Scientist: The target is phosphoglycolate phosphatase from Pseudomonadota.

Target sequence: MTRIVFDLDGTLIDSAADVQGIANALLPPDQPPLTLAETRAFMGEGVPTFLQRMIAARGLDPEGYDTLHKGFLARYDTAVGQTTAYPGVAETLESLRAAGHRLGVCTNKPARPARAVLAHLGLAEYFDVMLGGDSLPQRKPDPAPLLAILANLGDTHALYVGDSETDAATAHAAAVPFLLFTEGYPKGPAEAIDCAGRFSRFAELPDLVAELG

Starting antibody Fv, heavy chain (HC) and light chain (LC), each numbered sequentially: VH: DVQLQESGPSLVKPSQTLSLTCSVTGDFSKDEPWSWIRKFPGNRLEYMGYVFNETFTNYNPSLKSRISITRDTSKNQYYLDLNSVTTEDTATYYCANGILKYWGQGTLVTVSA VL: DIVLTQSPATLSVTPGNSVSLSCRASQSVGFNLHWYQQKSHESPRLLIKYRKQRASGIPSRFSGSGSGTDFTLSINSVETEDFGMYFCQQNVNRRFTFGGGTKLEIK

Structure prediction before any mutation:
């Protein structure tokens, strides 16, 4: 039995299209809309960091940040219509629970939109614990949210599954082995990310967990 | 590539504080923990602890009352302070990153009267 | 703390022969076991991470195996540059410990 904690955006779900829609609804109409690639590049480190990157990329007035932040959060809870789980996620989560593993979610996405999207996709019931980016004063790459989730899941061996440099840094700071999903939203070369294992399809994950366990 | 270099005194008297600096250069992420490890005479390695940020550290419990590991990200420097040293603290001291992939060259510190 | 016991303490070998170095943990570390080499006057060098994964630039003659409490570092056809100290290390629950080391020396 292993405690397995997952990142959400770019790991369990492909949510960039919905985030892109929110960001483009907030941009002034004379600004180029964010591309999907830009949106992915800005994601992963929480809403404040996303907005700061958007402001910098479009030369927006930094004093407008609070208005953008409020507008973003107001839209985030319902922006689920273009989000899908990556192929094989539901089946993999079921397989891991059937093998006796306990599962959690550690995301920099705020807790309410995280619960909304997990419920929308029928994935919420697989997880015993979830913390969002606003659940604690610290967010990833600080290890505190990952460690808090792990404490609630028991005291067995632990694994952290994510897609990005932020996830790897979180796992390293927590001294938890990191498994990299290679088809998410890394900022740089995925090959440069230090991890205990890599996978490109969720169907591979149960065997990887068993081999590592 | 990442380069780590320890600096500080090579000789410290008993009851004093041992203070070492790790200077880091190259292409590295500041969002990583940074560790101190020491090797005693006789080749025994002891993990001392790491610092991640100002509020998150992880110390070997046997050293917890005497150790402080801190950082200054503006200088890319990581510091070890070990209080109230004895001759048993004579060792080669290394800094390393949190996954212990990159190590400094090490610096020998002798504690003697 | 999890105690890592390495054996033998010293291993004398003629270059070209193969050797196995043992690391036994006092309780299960799962796959969270790593191997380091330290040659004379050098810093430790990561060889094997997570039981069996060679670090970048490590020759294929090095391999790791085992799980849980019993782990082995194997060196197939030892070369003269391989002599030195070998350490295992674990960090389960953020409690990092090292084994006592095995000295690999020329026969």
């Amino acid at each position: 039995m292993t405690r397995i904690v997952f990142d959400l955006d770019g790991t369990l779900i492909d949510s960039a299209a919905d985030v892109q829609g929110i960001a483009n609804a907030l941009l002034p109409p004379d600004q180029p809309p964010l591309t999907l690639a830009e949106t992915r590049a800005f994601m992963g480190e929480g809403v404040p960091t996303f907005l700061q990157r958007m402001i910098a990329a479009r030369g927006l007035d930094p004093e407008g940040y609070d208005t953008l932040h409020k507008g973003f959060l107001a839209r985030y809870d319902t922006a689920v219509g273009q989000t899908t789980a990556y192929p094989g996620v539901a089946e993999t989560l079921e397989s891991l629970r059937a093998a006796g593993h306990r599962l959690g979610v550690c995301t920099n996405k705020p807790a309410r939109p995280a619960r909304a999207v997990l419920a929308h996709l029928g994935l919420a019931e697989y997880f015993d614990v979830m913390l969002g980016g606003d659940s604690l004063p610290q967010r990833k790459p600080d290890p505190a949210p990952l460690l808090a989730i792990l404490a609630n899941l028991g005291d067995t061996h632990a694994l952290y599954v994510g897609d990005s440099e932020t996830d790897a840094a979180t796992a390293h700071a927590a001294a938890v082995p990191f498994l990299l999903f290679t088809e998410g939203y890394p900022k740089g070369p995925a090959e440069a990310i230090d991890c205990a294992g890599r996978f490109s399809r969720f169907a591979e994950l149960p065997d990887l967990v068993a081999e590592l366990g | 590539d990442v380069q780590l270099q320890e600096s500080g005194p090579s000789l410290v008297k008993p009851s004093q504080t041992l203070s070492l600096t790790c200077s880091v250069t190259g292409d590295f992420s500041k969002d990583e923990p940074w560790s101190w490890i020491r090797k005693f005479p006789g080749n025994r390695l002891e993990y001392m602890g790491y610092v991640f940020n100002e509020t998150f550290t992880n110390y070997n419990p046997s050293l917890k009352s005497r150790i402080s590991i801190t950082r200054d990200t503006s200088k890319n420097q990581y510091y070890l302070d070990l209080n109230s040293v004895t001759t048993e603290d004579t060792a080669t001291y290394y800094c390393a990153n949190g996954i212990l992939k990159y190590w400094g060259q090490g610096t020998l510190v002798t504690v003697s009267a | 703390d999890i105690v890592l016991t390495q054996s033998p303490a010293t291993l004398s070998v003629t270059p070209g022969n193969s050797v196995s170095l043992s690391c036994r943990a006092s309780q299960s570390v799962g796959f969270n076991l790593h191997w380091y080499q330290q040659k004379s006057h050098e810093s430790p060098r990561l060889l094997i991470k997570y039981r069996k994964q060679r670090a970048s630039g490590i020759p294929s003659r090095f391999s790791g195996s085992g799980s849980g409490t019993d782990f082995t570092l194997s060196i197939n056809s030892v070369e003269t540059e391989d002599f030195g100290m070998y350490f295992c290390q674990q960090n389960v629950n953020r409690r990092f410990t090292f084994g006592g080391g095995t000295k690999l020396e020329i026969k």

Colleague: All structures and outcomes here are computed predictions about the interface, not measurements.

Scientist: The first design has valine in place of HC Pro33, isoleucine in place of HC Phe52 and histidine in place of LC Val29. On the target, Pro33 contacts His172 and Ala173, Phe52 covers Pro141 through Pro143 and Ala173, and Val29 grazes His157. What happens to predicted affinity?

Colleague: It falls sharply, with no reliable pose. Branched side chains may fit poorly where the rings sat.

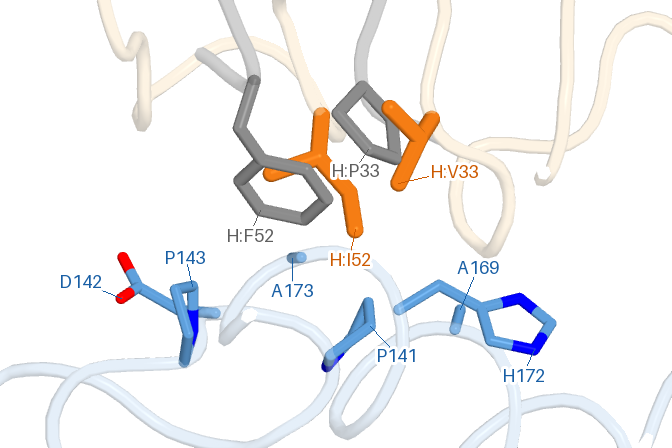
Isoleucine at HC 52 and valine at HC 33 near target Pro143 and Ala173, with old side chains gray, new ones orange and target residues blue. Dashes in these pictures mark polar contacts in a single prediction; only those that persist from model to model count as bonds in the text.

Scientist: Take lysine in place of HC Tyr50, leucine in place of LC Phe31 and proline in place of LC Arg51. Tyr50 and Arg51 hydrogen-bond to the target backbone at Ala173 and Glu211 respectively; Phe31 lies against target Leu159, Pro177 and Leu212. Is modelled binding tightened or loosened?

Colleague: Greatly loosened, by the look of it. No convincing pose emerges, so blame is hard to assign.

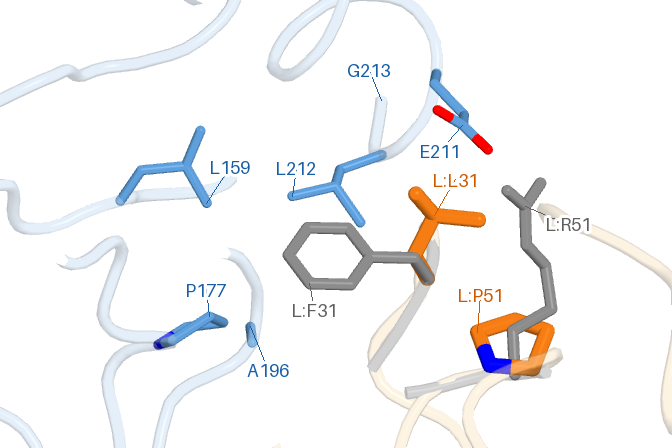
Leucine at LC 31 and proline at LC 51, overlaid on the earlier pose near target Pro177 and Glu211.

Scientist: Consider leucine in place of HC Ile99, which contacts target His172 and Asp194, isoleucine in place of LC Val29, beside target His157, and leucine in place of noncontacting LC Ala55. How is the computed favourability of binding affected?

Colleague: It goes up, making this the current lead. The contacts don't explain why: the swapped positions keep their partners, and LC Ser28 loses its hydrogen bond to target His157.

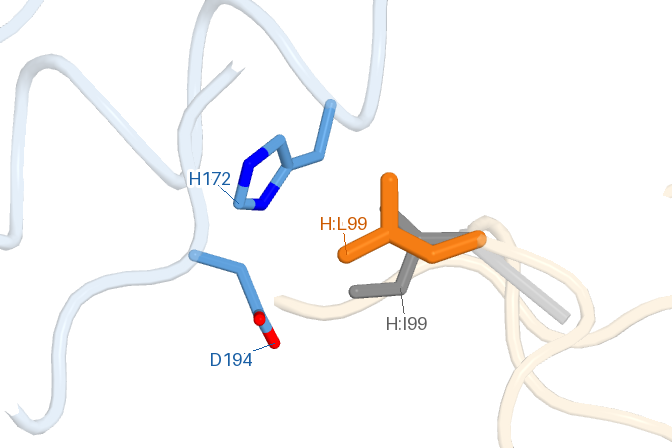
Leucine at HC 99 beside target His172 and Asp194.

Scientist: Evaluate asparagine in place of noncontacting HC Ser29, with methionine in place of LC Gln53, which hydrogen-bonds to target Ala196's backbone.

Colleague: It probably outperforms the current lead, and replaces it. Met53 trades the bond for packing against Ala196, Asn29 makes no steady contact, and HC Leu99 leaves target Asp194. Neither swap can be credited alone.

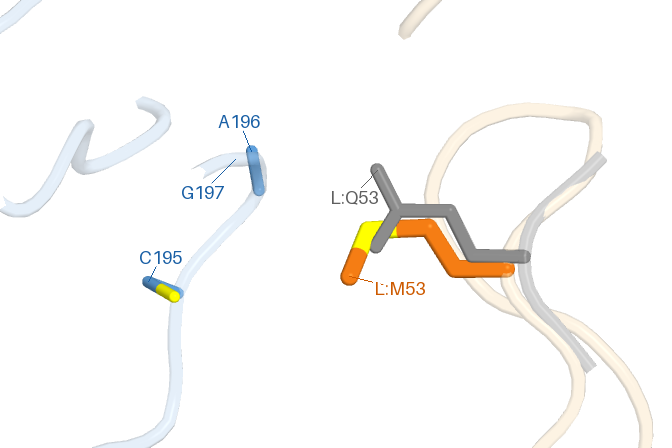
Methionine at LC 53 beside target Ala196.

Scientist: Next is leucine in place of HC Glu32, which hydrogen-bonds to target His172. The LC takes isoleucine in place of Phe31, leucine in place of Tyr50 and tyrosine in place of Phe96. Phe31 and Tyr50 share target Pro177 and Ala196; Phe96 meets target Ala175. A stronger predicted binder, or weaker?

Colleague: Much weaker. Leu32 touches His172 without bonding, Ile31 retains only target Leu212, and Tyr96 skims Ala175, though Leu50 keeps its partners. Isoleucine probably cannot span that hydrophobic patch.

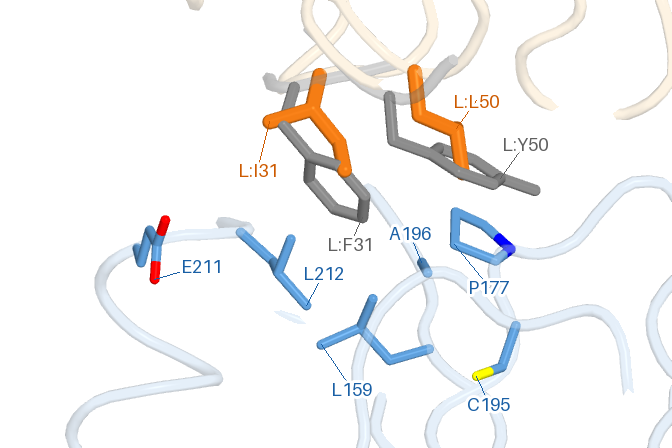
Isoleucine at LC 31 and leucine at LC 50 near target Pro177 and Leu212.

Scientist: Take leucine in place of HC Phe56, which covers target Pro143 and Leu147, glycine in place of LC Ser28 and arginine in place of LC Asn32, which brush target His157 and Pro177 respectively. True or false: predicted binding weakens.

Colleague: True. Gly28 and Arg32 hydrogen-bond to His157, and Arg32 also to target Ala158's backbone. But Leu56 misses Leu147, and HC Pro33 and LC Phe96 lose packing, which may outweigh those bonds.

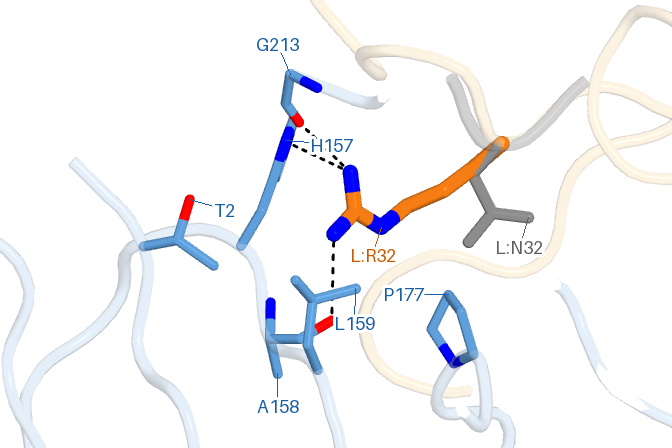
Arginine at LC 32 near target His157, Ala158 and Pro177.

Scientist: Now asparagine in place of HC Asp31, which grazes target Ala169. The LC gets valine in place of Asn32, near target Pro177, glutamine in place of Met53, on target Ala196, and lysine in place of noncontacting Arg95. What does that do to predicted affinity?

Colleague: Raises it, and this becomes the current lead. Gln53 regains its backbone bond, HC Tyr50 settles against target Ala173, and Asn31 and Val32 touch only lightly. The bond and packing may help, but no swap is isolated.

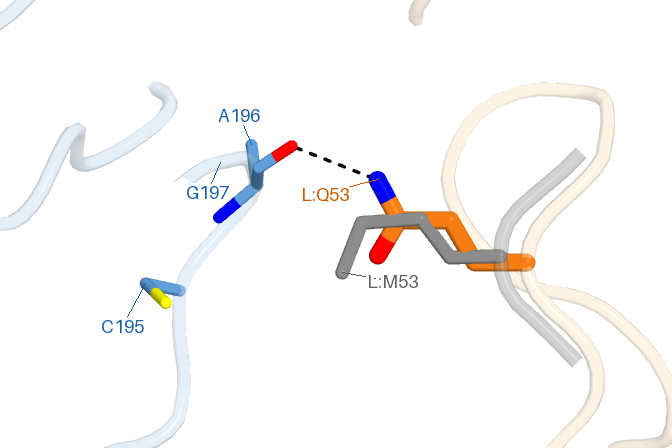
Glutamine at LC 53 beside target Ala196.

Scientist: This design has aspartate in place of Asn31, aspartate in place of Glu54 and proline in place of Leu99 on the HC, plus alanine in place of LC Gly30. Leu99 contacts target His172 and Ala175, Asn31 and Gly30 graze the target, and Glu54 stays clear. Does modelled binding tighten or loosen?

Colleague: It seems to loosen. Ala30 meets target His157, but Pro99 only brushes target Asp194, and HC Asn53 loses its hydrogen bond to target Asp142. Those losses plausibly dominate.

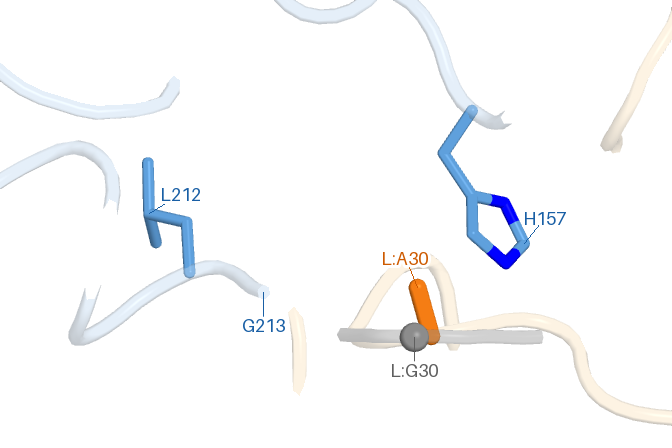
Alanine at LC 30 near target His157 and Leu212.

Scientist: What about phenylalanine in place of HC Tyr50, methionine in place of HC Phe52 and leucine in place of LC Phe31? The HC pair shares target Ala173, and Phe31 spans the target's Leu159 patch. How does computed binding favourability respond?

Colleague: It drops steeply. Met52 touches more residues, but Phe50 lacks the hydroxyl for the backbone bond, Leu31 keeps only the patch's edge at target Glu211 and Leu212, and LC Arg51 loses its bond. Extra contacts apparently don't compensate.

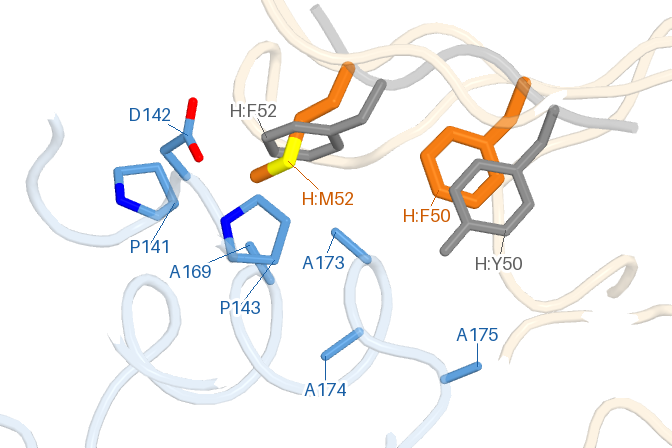
Methionine at HC 52 and phenylalanine at HC 50 near target Pro143 and Ala173.

Scientist: Evaluate arginine in place of Glu32, aspartate in place of Asn53 and glycine in place of Phe56 on the HC, with alanine in place of LC Asn91. Their target partners include His172, Asp142, Leu147 and, faintly, Ala175, respectively.

Colleague: It probably falls far short of the current lead, with no dependable pose. Asp53 might repel Asp142, and glycine offers no side chain for packing.

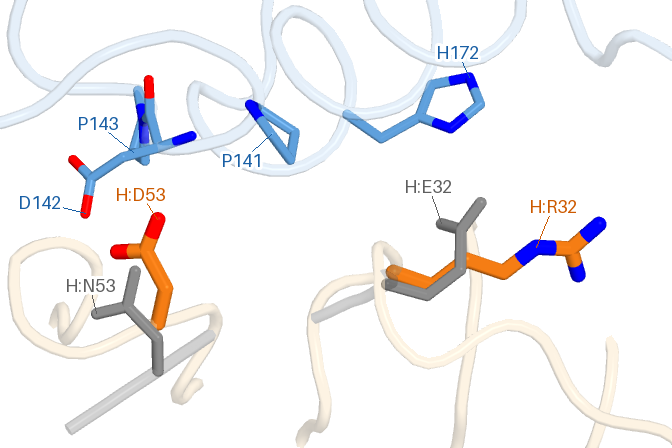
Arginine at HC 32 and aspartate at HC 53, overlaid on the earlier pose near target His172 and Asp142.

Scientist: Take glycine in place of HC Pro33, on target His172 and Ala173, and valine in place of HC Thr55, which skims target Asp142. Stronger or weaker in the prediction?

Colleague: Weaker. Neither new residue holds a contact, and HC Tyr50 stops packing against Ala173. Proline's ring may both fill space and steady the loop.

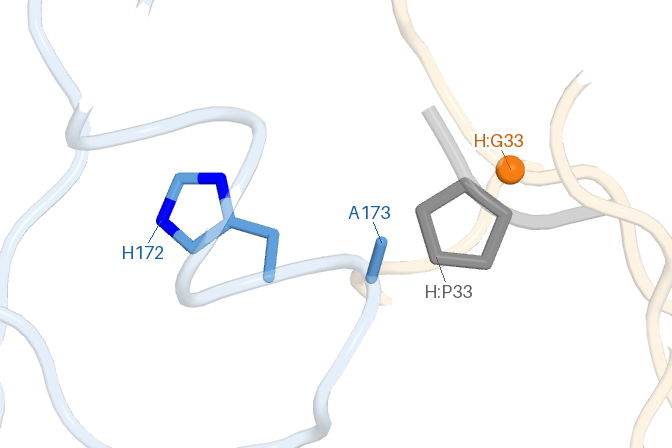
Glycine at HC 33 near target His172 and Ala173.

Scientist: Now phenylalanine in place of Glu32, leucine in place of Phe52 and leucine in place of Phe56 on the HC, plus serine in place of LC Gly30. Glu32 bonds to target His172, the rings share target Pro143, and Gly30 grazes target His157. True or false: modelled binding weakens.

Colleague: True, greatly. Phe32 and Ser30 pack against the target, but the His172 bond disappears, Leu52 scarcely touches, and Leu56 again misses target Leu147. Leucine seems too small here.

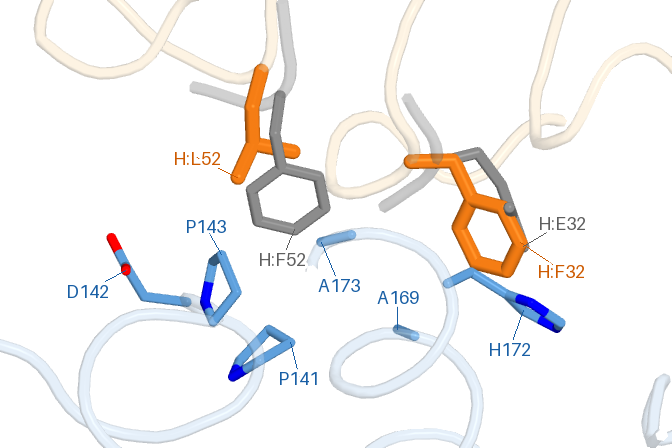
Leucine at HC 52 and phenylalanine at HC 32 near target Pro143 and His172.

Scientist: Consider isoleucine in place of Asn31, methionine in place of Tyr50 and threonine in place of Leu99 on the HC, with valine in place of LC Phe31. On the target, these respectively graze Pro141, bond to Ala173, contact His172 and cover the Leu159 patch. What happens to predicted affinity?

Colleague: It falls. Ile31 packs more closely and Thr99 hydrogen-bonds to target Asp194, but Met50 and LC Arg51 make no backbone bonds, and Val31 reaches only target Leu212. The losses likely outweigh the gains.

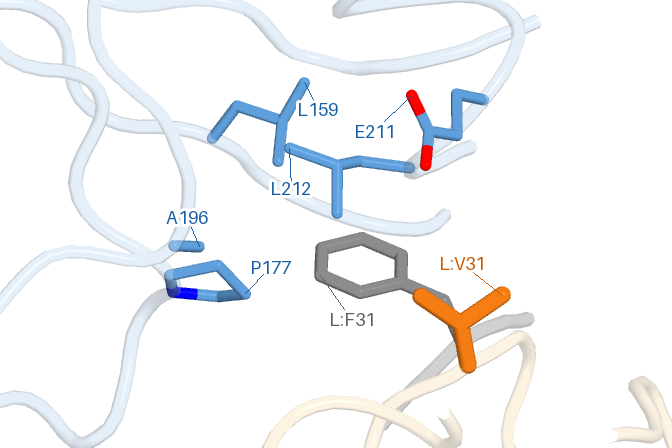
Valine at LC 31 near target Leu159, Pro177 and Leu212.

Scientist: With glutamine in place of HC Leu99, on target His172 and Ala175, and aspartate in place of LC Tyr50, on target Pro177 and Ala196, is predicted binding tighter or looser?

Colleague: Far looser, it appears, with no trustworthy pose. Burying aspartate against nonpolar residues could be costly.

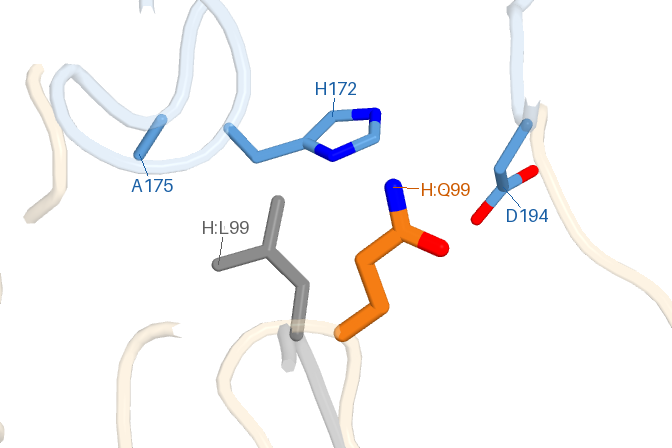
Glutamine at HC 99, overlaid on the earlier pose near target His172 and Ala175.

Scientist: Take methionine in place of HC Tyr50 and, on the LC, glycine in place of Arg51, histidine in place of Val92 and tyrosine in place of Phe96. The first two bond to the target backbone, Val92 grazes target His157, and Phe96 meets target Ala175. How does computed binding favourability change?

Colleague: It goes down sharply. Both bonds vanish, Tyr96 and His92 touch only lightly, and target Asp194 trades its salt bridge with LC Lys49 for one with HC Lys101. The missing bonds probably contribute.

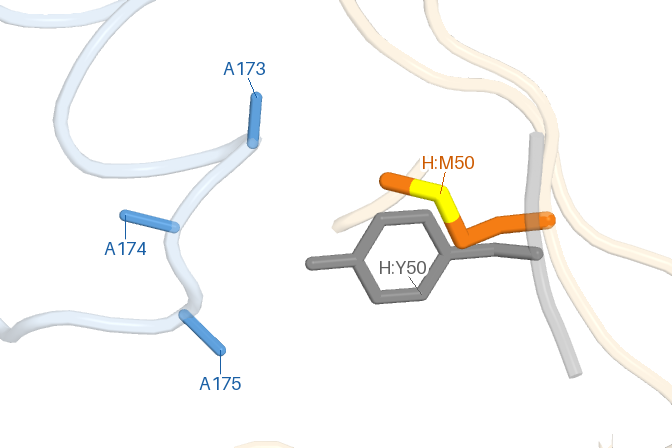
Methionine at HC 50 beside target Ala173.

Scientist: Evaluate isoleucine in place of HC Leu99, on target His172 and Ala175, with alanine in place of LC Gly30, which skims target His157.

Colleague: It probably matches the current lead, which stays. Ile99 shifts to target Asp194 and Ala30 meets His157. Both may be tolerated, or their effects may cancel.

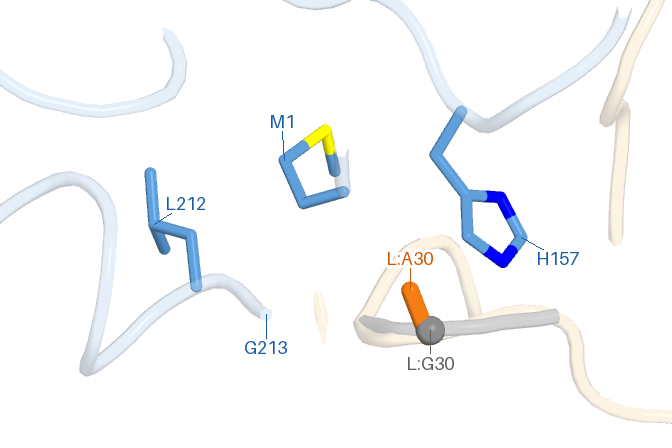
Alanine at LC 30 beside target His157.

Scientist: Which design is best overall?

Colleague: The seventh, predicted to bind far better than the start. It carries HC Asn29, Asn31 and Leu99, and LC Ile29, Val32, Leu55 and Lys95.

Final sequences: VH: DVQLQESGPSLVKPSQTLSLTCSVTGDFNKNEPWSWIRKFPGNRLEYMGYVFNETFTNYNPSLKSRISITRDTSKNQYYLDLNSVTTEDTATYYCANGLLKYWGQGTLVTVSA VL: DIVLTQSPATLSVTPGNSVSLSCRASQSIGFVLHWYQQKSHESPRLLIKYRKQRLSGIPSRFSGSGSGTDFTLSINSVETEDFGMYFCQQNVNRKFTFGGGTKLEIK

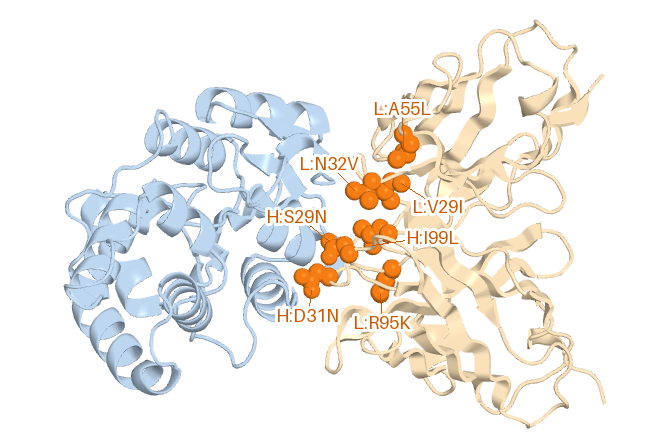
The final complex, with the target pale blue, the binder pale orange and side chains differing from the start as orange spheres.

Scientist: What does this target want from a binder?

Colleague: The predictions favor rings on its nonpolar patches: HC Phe52 and Phe56 around target Pro143, HC Pro33 by target His172, LC Phe31 and Tyr50 around target Pro177, and LC Phe96 on target Ala175. Leucine or isoleucine suits HC 99, and LC Arg94 packs against target Leu147.

They also favor polar anchors. HC Tyr50, LC Arg51 and LC Gln53 bond to the target backbone, though methionine also serves at LC 53. HC Glu32 and Asn53 pair with target His172 and Asp142, while LC Lys49 and Lys52 form salt bridges with target Asp194 and Glu211.

They argue against shrinking the rings, losing HC Tyr50's hydroxyl, or putting acids beside nonpolar or acidic patches, although those swaps always come with others. The predicted gains come mostly with modest swaps that leave this core intact.